Redesign of an antibody interface with a Pseudomonas DUF1654 protein

A surface that mixes charged and apolar groups poses a chemical problem: its hydrocarbon can hardly be covered without also displacing water from its charges. The site considered here, on a DUF1654 domain-containing protein from Pseudomonas, is such a surface, with arginines and a lysine set among leucines, valines and glutamines on helices, strands and loops. All structures and outcomes below are model predictions, not experimental results.

Target sequence: MRTSPSFSTTPPHTYERIGHRLRDLVSAPKAQRLQCVTVRRLKEEDPADWRRVINEIAGTAGVKVEDLGNEAYRIAWSDYCDY

Starting antibody Fv: VH: QVQLPESGPRLVKPSETLSLTCSVSGESVGSSRVLWTWIRQHPGKGLEWIGNIIYNGRTYYSPSLKTRLTISIDTSKNQFYLRLNSATAADTAVYYCARFRVPDYEALDDDEDPNVWGQGTTVTVSS VL: DIVMTQSPLSLPVTPGEPASISCRSSQSVLDSNGNNDLDWYLQKPGQSPQLLIYLASKRYSGVPDRFSGSGSGTYFTLKISRVEAEDVGVYYCMQDLHSPPTFGQGTKVEIK

In silico complex, binder last:
Amino acid sequence: MRTSPSFSTTPPHTYERIGHRLRDLVSAPKAQRLQCVTVRRLKEEDPADWRRVINEIAGTAGVKVEDLGNEAYRIAWSDYCDY
Amino acid sequence: QVQLPESGPRLVKPSETLSLTCSVSGESVGSSRVLWTWIRQHPGKGLEWIGNIIYNGRTYYSPSLKTRLTISIDTSKNQFYLRLNSATAADTAVYYCARFRVPDYEALDDDEDPNVWGQGTTVTVSS
Amino acid sequence: DIVMTQSPLSLPVTPGEPASISCRSSQSVLDSNGNNDLDWYLQKPGQSPQLLIYLASKRYSGVPDRFSGSGSGTYFTLKISRVEAEDVGVYYCMQDLHSPPTFGQGTKVEIK
Repeated sequence: MRTSPSFSTTPPHTYERIGHRLRDLVSAPKAQRLQCVTVRRLKEEDPADWRRVINEIAGTAGVKVEDLGNEAYRIAWSDYCDY
Repeated sequence: QVQLPESGPRLVKPSETLSLTCSVSGESVGSSRVLWTWIRQHPGKGLEWIGNIIYNGRTYYSPSLKTRLTISIDTSKNQFYLRLNSATAADTAVYYCARFRVPDYEALDDDEDPNVWGQGTTVTVSS
Repeated sequence: DIVMTQSPLSLPVTPGEPASISCRSSQSVLDSNGNNDLDWYLQKPGQSPQLLIYLASKRYSGVPDRFSGSGSGTYFTLKISRVEAEDVGVYYCMQDLHSPPTFGQGTKVEIK
């Protein structure tokens, strides 16, 4: 048994779960056709992990992230994906 | 108010190219968050999505039509176009162009129409 | 392609009676946000299709409250609580979660 169990109300690996969920939303066919998607933190997702994932996306080349308020963001890649 | 009249030949011979124009007024085809879309309605069968184009020229096509299909956009004329090569009788339909605007949130704005369809143009593929 | 199956295909009604139309998708249309990407359209005689319901259950602005949508995943229902003469036409469900977007075959609602 590990010696220091956590009683966090947030499930383990929330950071990875948020990343997976946002990857699913970005890769959805409608989002790919439009080159943008709007995302919002779900109630069960840890706010610190949410901010961490959003910050990592905002630091990605070719991606814009706009803060819409109330923990919602528009993720767009159309302005950097012109061919 | 946005309007999208379709135009083009109403009769197309088999093996020839079906070509249509959507003339947009009331909004620029350069608008973001809009899927400039072609949809057709077959006699007695219903609606089929054909493809779309966005402001920067990026296209997405129905897999069943992709090998014969070209959609293009001309921002200077505020138009977008449909070309469907090697027409057959199965391509006989009413063709609609449409403006599908995707909102930033789940709720649609009262002041925005989420889609606007043209009135449709009938294209018959026949000898 | 995702197959959208509507039932019934023809629905004769008497004005003032309720109507119900079902739409079944061959795969779930529930997205990672928990939204069902399922729309309902009405095409009145001689007109282009118009949006009634989006995200399975949300009524578009200006659509009378006698129209309601419900369901999740693979099975959806459009209900008209009291059919009016202006409600005649062909009703289509559409999914846009999976590529390509696909429509149901349509349900023709007409006065009997």

Numbering is sequential along each chain and follows no antibody scheme. Binder residues carry the prefix VH or VL, and unprefixed residues belong to the target. Each candidate is made from, and compared with, the incumbent, the best design so far.

(1) VH D104R + VL S32V is flagged as probably looser than the incumbent, the starting design. VH Asp104, in CDR-H3, forms a salt bridge with Arg74, touches Leu68 and hydrogen-bonds to Thr38 through its backbone, while VL Ser32, in CDR-L1, rests on Leu25. The candidate has no reliable pose. Placing an arginine opposite Arg74 is a plausible cause, although the two mutations cannot be separated.

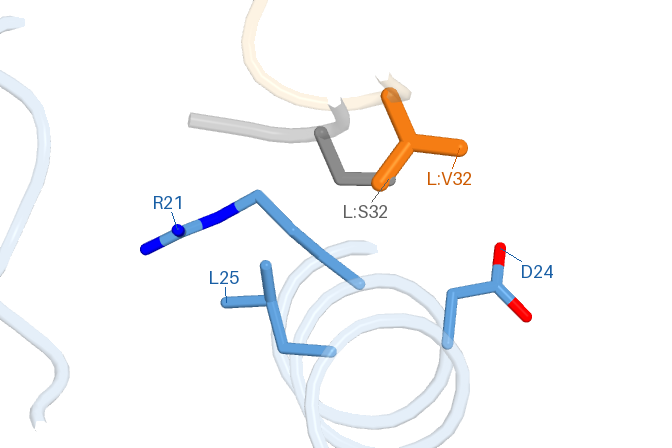
VL S32V near target Arg21, Asp24 and Leu25, with the old side chain gray, the new one orange and target residues blue. Here and below, any dashes link polar atoms that lie close in one sampled model; a bond that most other predictions lack is treated as absent in the text.

(2) Bearing VL P101L, the binder is predicted to bind with about unchanged strength. The CDR-L3 proline lies against Arg33, whereas leucine finds no lasting contact. That contact therefore seems to contribute little, and the incumbent stays.

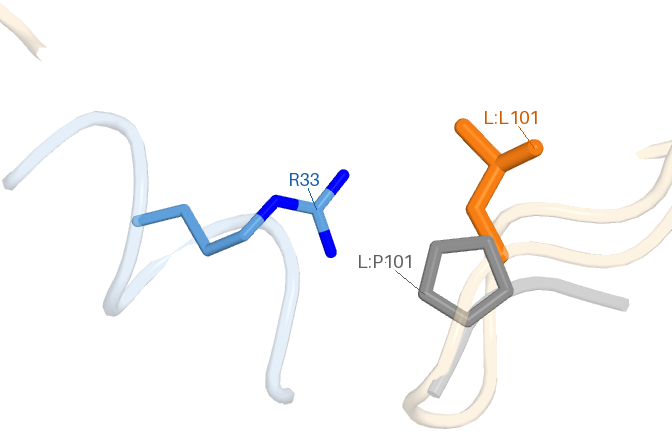
VL P101L beside target Arg33.

(3) VH R58Y is a probable impairment. VH Arg58, in CDR-H2, packs against Gln35, and with tyrosine the complex cannot be placed with confidence. A rigid ring may fit this polar loop less well than a flexible side chain does.

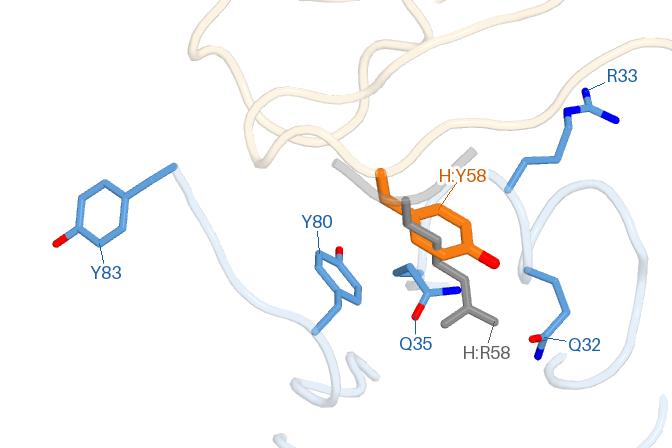
VH R58Y with target Gln32, Arg33 and Gln35.

(4) Carrying VL S99Y, the modelled complex appears more stable than the incumbent. Serine at this CDR-L3 position reaches only Pro29, while tyrosine covers both Pro29 and Arg33. An aromatic face suits both a proline ring and an arginine side chain, which may explain the gain. This candidate becomes the incumbent.

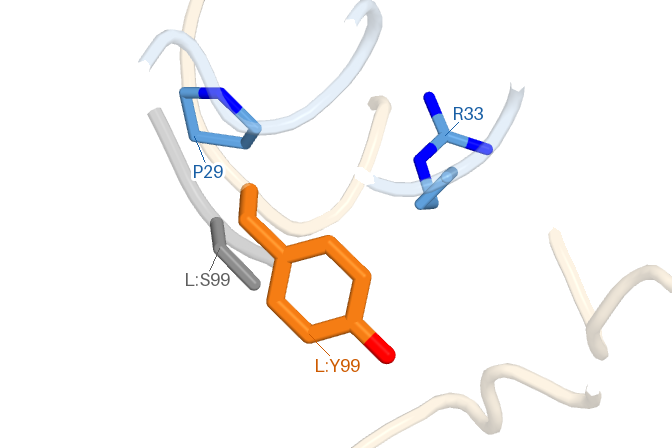
VL S99Y with target Pro29 and Arg33.

(5) The predicted outcome of VL Y99R is a strong destabilization. The ring that spans Pro29 and Arg33 is gone, and no dependable pose remains. The likely penalty is twofold, since packing is lost and a positive charge is brought toward Arg33.

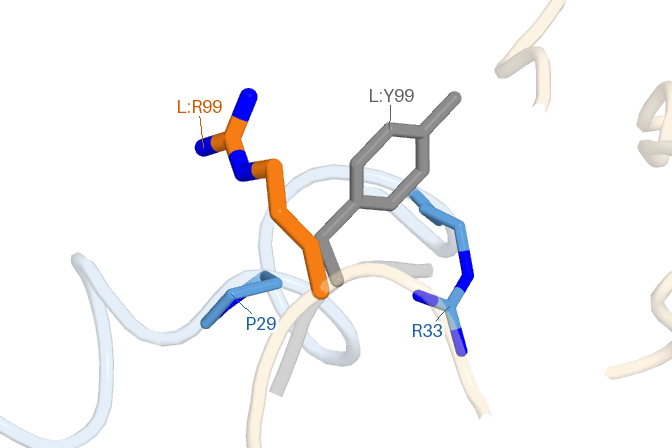
VL Y99R with target Pro29 and Arg33.

(6) For VH V102G + VL P101K, the computed verdict is highly detrimental. In the incumbent, VH Val102 of CDR-H3 packs against Lys30 and Leu34, and VL Pro101 against Arg33. The candidate's pose is uncertain. Because leucine is tolerated at VL 101, loss of the proline is an unlikely explanation, but either the added charge or the missing valine could be responsible.

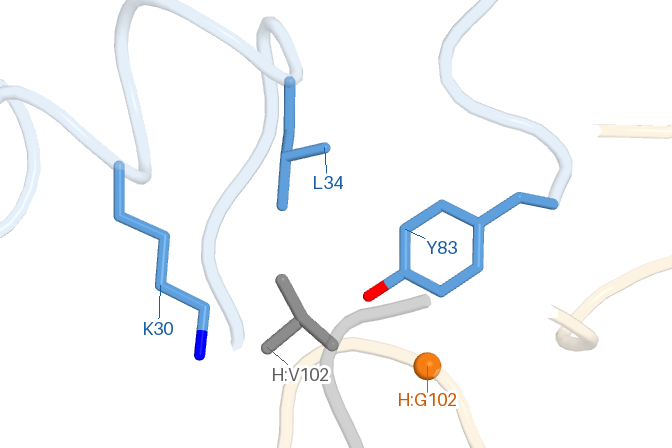
VH V102G near target Lys30 and Leu34.

(7) VH D104N + VL Y99N is expected to bind more loosely than the incumbent. VH Asn104 hydrogen-bonds to Thr38 in place of the aspartate's salt bridge with Arg74. VL Asn99 still touches Pro29, but meets Arg33 with a hydrogen bond instead of a ring. Taken together, two neutral hydrogen bonds seem poor compensation for an ion pair and aromatic packing.

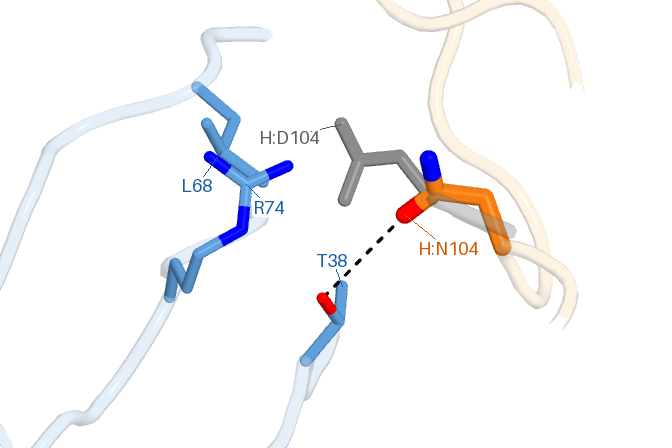
VH D104N with target Thr38, Leu68 and Arg74.

(8) With VH E106D + VL N33L, predicted binding is much weaker. VH Glu106, in CDR-H3, pairs with Arg40, and VL Asn33, in CDR-L1, touches Leu25 while hydrogen-bonding to Arg21 and the Thr38 backbone. No convincing pose emerges for the candidate. Aspartate may be too short for the salt bridge, and a leucine side chain cannot form hydrogen bonds, so either mutation could account for the loss.

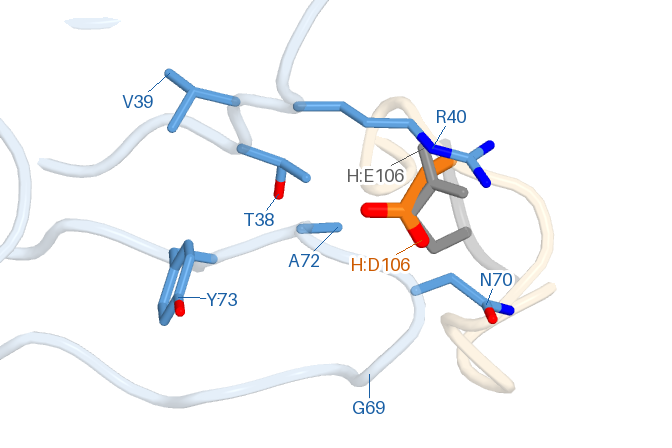
VH E106D, laid onto the earlier design's pose, near target Thr38, Arg40 and Asn70.

(9) VL Y99M probably impairs the interaction. Methionine contacts Pro29 and Arg33 just as tyrosine does, although VH Tyr105 loses its packing on Thr38. Reaching the same partners is evidently not enough. Together with the serine, arginine and asparagine variants, this suggests a preference for a flat aromatic surface.

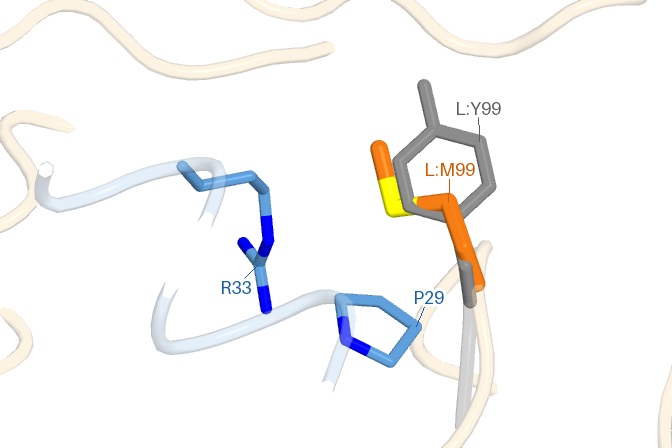
VL Y99M with target Pro29 and Arg33.

(10) With VH N52K + VL D37G, the modelled complex appears far less stable than the incumbent. VH Asn52, in CDR-H2, hydrogen-bonds to Arg33, and VL Asp37, in CDR-L1, forms a salt bridge with Lys30. The candidate has no trustworthy pose. Both mutations make the binder more positive opposite a basic helix, which probably matters, though their individual shares are unknown.

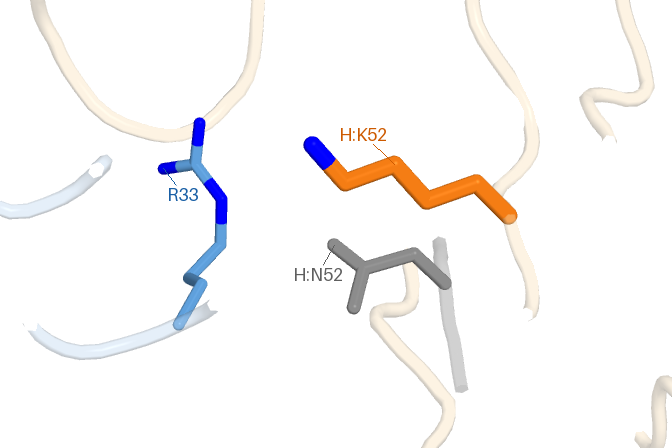
VH N52K beside target Arg33.

(11) VL D96W is predicted to destabilize the complex severely. This CDR-L3 aspartate packs against Lys30 and forms salt bridges with both Lys30 and Arg33, and with tryptophan the pose is unresolved. A bulky neutral ring presumably crowds the two cations while depriving them of a shared counter-charge.

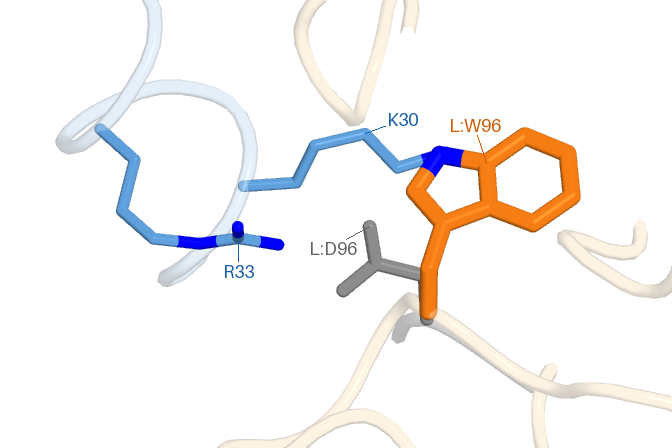
VL D96W, laid onto the earlier design's pose, with target Lys30 and Arg33.

(12) The prediction for VH N56Y + VL D96Y is strongly detrimental. The mutations replace a CDR-H2 asparagine that hydrogen-bonds to Gln35 and, again, the aspartate serving Lys30 and Arg33. No pose is well supported. The tryptophan result suggests that losing VL Asp96 could suffice, so little can be concluded about VH 56.

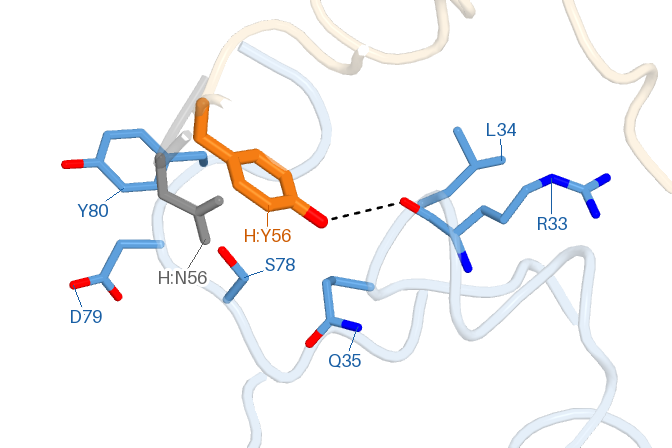
VH N56Y near target Leu34, Gln35 and Ser78.

(13) VH D104F is flagged as probably looser than the incumbent. Phenylalanine cannot keep the salt bridge to Arg74, and the candidate's placement is doubtful. Arginine, asparagine and phenylalanine at this position all appear in less favored candidates, consistent with a need for negative charge near Arg74, although only phenylalanine is tested alone.

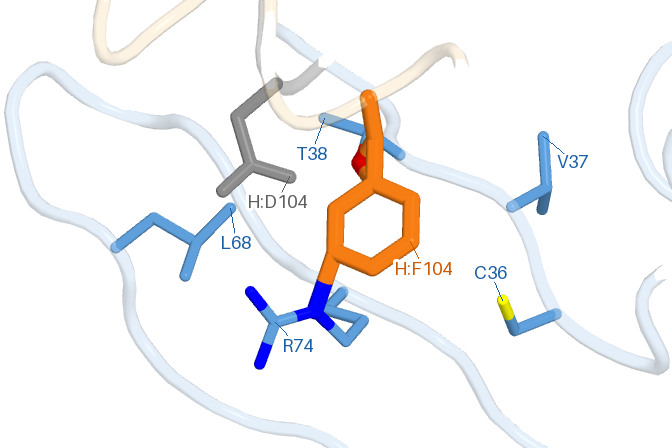
VH D104F with target Thr38, Leu68 and Arg74.

(14) Bearing VH R33M + I54Y, the binder is expected to bind far less strongly. VH Arg33, in CDR-H1, presses against the like-charged Arg74, and VH Ile54, in CDR-H2, packs on Gln35. The candidate yields no reliable pose. Methionine should relieve the repulsion, so suspicion falls on the larger ring at VH 54, but neither mutation is isolated.

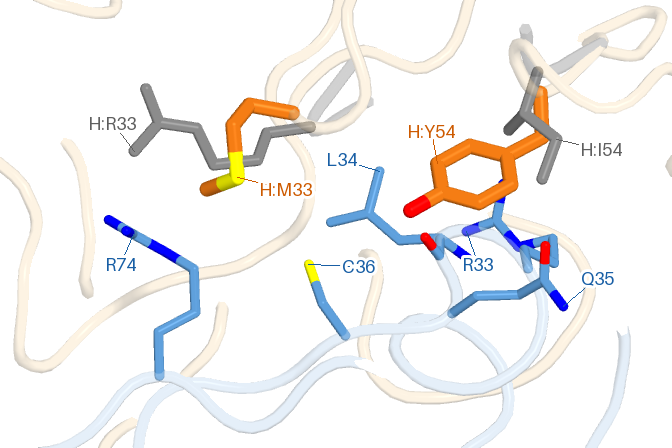
VH R33M + I54Y, laid onto the earlier design's pose, near target Gln35, Cys36 and Arg74.

(15) VH R33E + Y60F is a probable improvement. VH Glu33 replaces the like-charge encounter with a salt bridge to Arg74 and also packs on Cys36. In CDR-H2, VH Phe60 keeps the tyrosine's contact with Arg33 but not that with Gln32, and VH Tyr105 leaves Thr38. Charge reversal is the natural explanation, though it is not tested alone. Both mutations pass into the new incumbent.

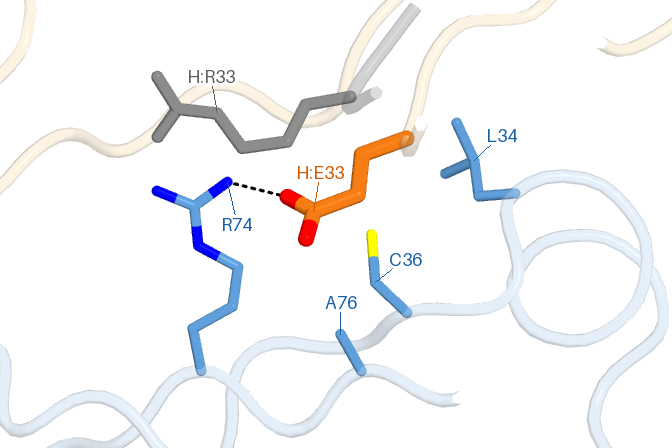
VH R33E with target Cys36 and Arg74.

(16) Carrying VH V102L + A107S, the complex is modelled as more stable than the incumbent. Where valine touches only Leu34, VH Leu102 extends to Cys36, Val37 and Arg74, and VH Tyr105 regains Thr38. Neither alanine nor serine at VH 107 holds a persistent target contact. Fuller coverage of an apolar patch is the likelier cause, although an effect of serine on the CDR-H3 loop remains possible. Both mutations are retained.

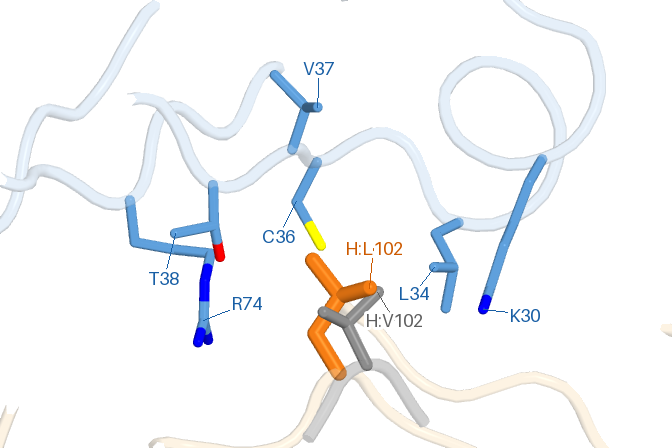
VH V102L with target Leu34, Cys36, Val37 and Arg74.

(17) The computed effect of VL S32A is to stabilize the complex. Alanine keeps serine's backbone hydrogen bond to Arg21 and its packing on Leu25, while giving up packing on Arg21, so the contacts do not explain the gain. A small apolar group may simply suit Leu25; the earlier valine, paired with VH D104R, is no clean test of size. This candidate becomes the incumbent.

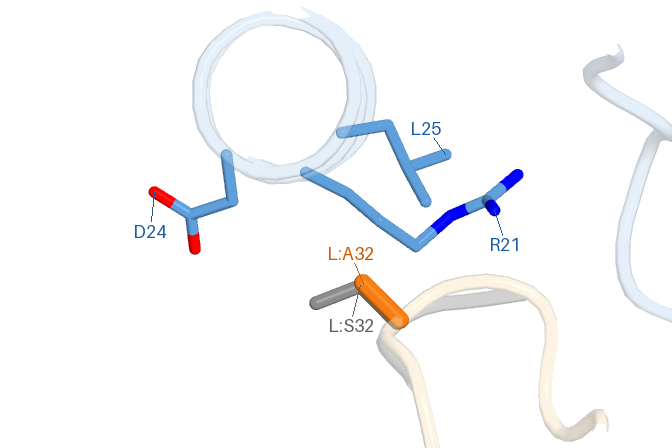
VL S32A near target Arg21, Asp24 and Leu25.

(18) For VH N52G, the predicted verdict is detrimental. Glycine loses the hydrogen bond to Arg33, and neighboring contacts shift: VH Trp49 now touches Arg33, VH Tyr55 replaces VH Asn56 in bonding to Gln35, and VH Leu35 leaves Leu34. As with the lysine variant, the result suggests that a neutral hydrogen-bonding partner for Arg33 is valuable here.

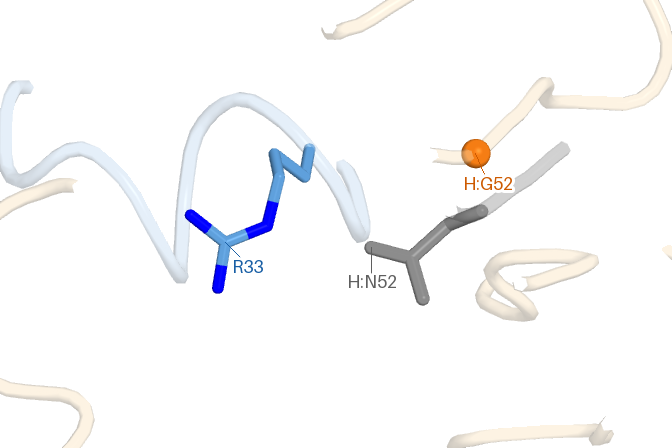
VH N52G beside target Arg33.

The best design overall is candidate 17, which combines VH R33E + Y60F + V102L + A107S with VL S32A + S99Y. It is predicted to bind far better than the starting design, with a confidently modelled interface.

Final design: VH: QVQLPESGPRLVKPSETLSLTCSVSGESVGSSEVLWTWIRQHPGKGLEWIGNIIYNGRTFYSPSLKTRLTISIDTSKNQFYLRLNSATAADTAVYYCARFRLPDYESLDDDEDPNVWGQGTTVTVSS VL: DIVMTQSPLSLPVTPGEPASISCRSSQSVLDANGNNDLDWYLQKPGQSPQLLIYLASKRYSGVPDRFSGSGSGTYFTLKISRVEAEDVGVYYCMQDLHYPPTFGQGTKVEIK

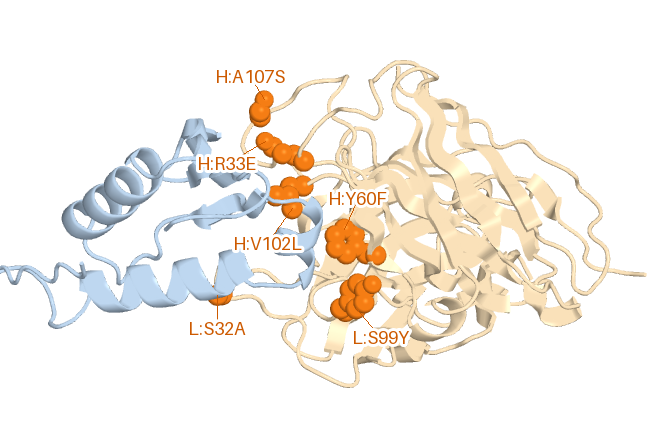
The final complex, with the target pale blue, the binder pale orange and side chains that differ from the start as orange spheres.

The predictions favor a binder that answers this site's positive charges with carboxylates: VL Asp37 and VL Asp96 at Lys30 and Arg33, VH Glu33 at Arg74, and VH Glu106 at Arg40. VH Asp104 is also preferred over the replacements tried, although it shows no steady contact in the final model. Neutral amides supply hydrogen bonds, with VH Asn52 at Arg33, VL Asn33 at Arg21 and the strand backbone, and VH Asn56 joining VH Arg58 at Gln35. Packing is best provided by an aromatic ring at VL 99 over Pro29 and Arg33, leucine at VH 102 over Leu34, Cys36 and Val37, and alanine at VL 32 against Leu25. The evidence is most direct where single mutations are tested, at VL 32, 96 and 99 and VH 52, 58 and 104. The predictions disfavor new positive charge facing the basic residues, aromatic rings in place of salt-bridging aspartates or beside Gln35, and glycine in place of contacting side chains.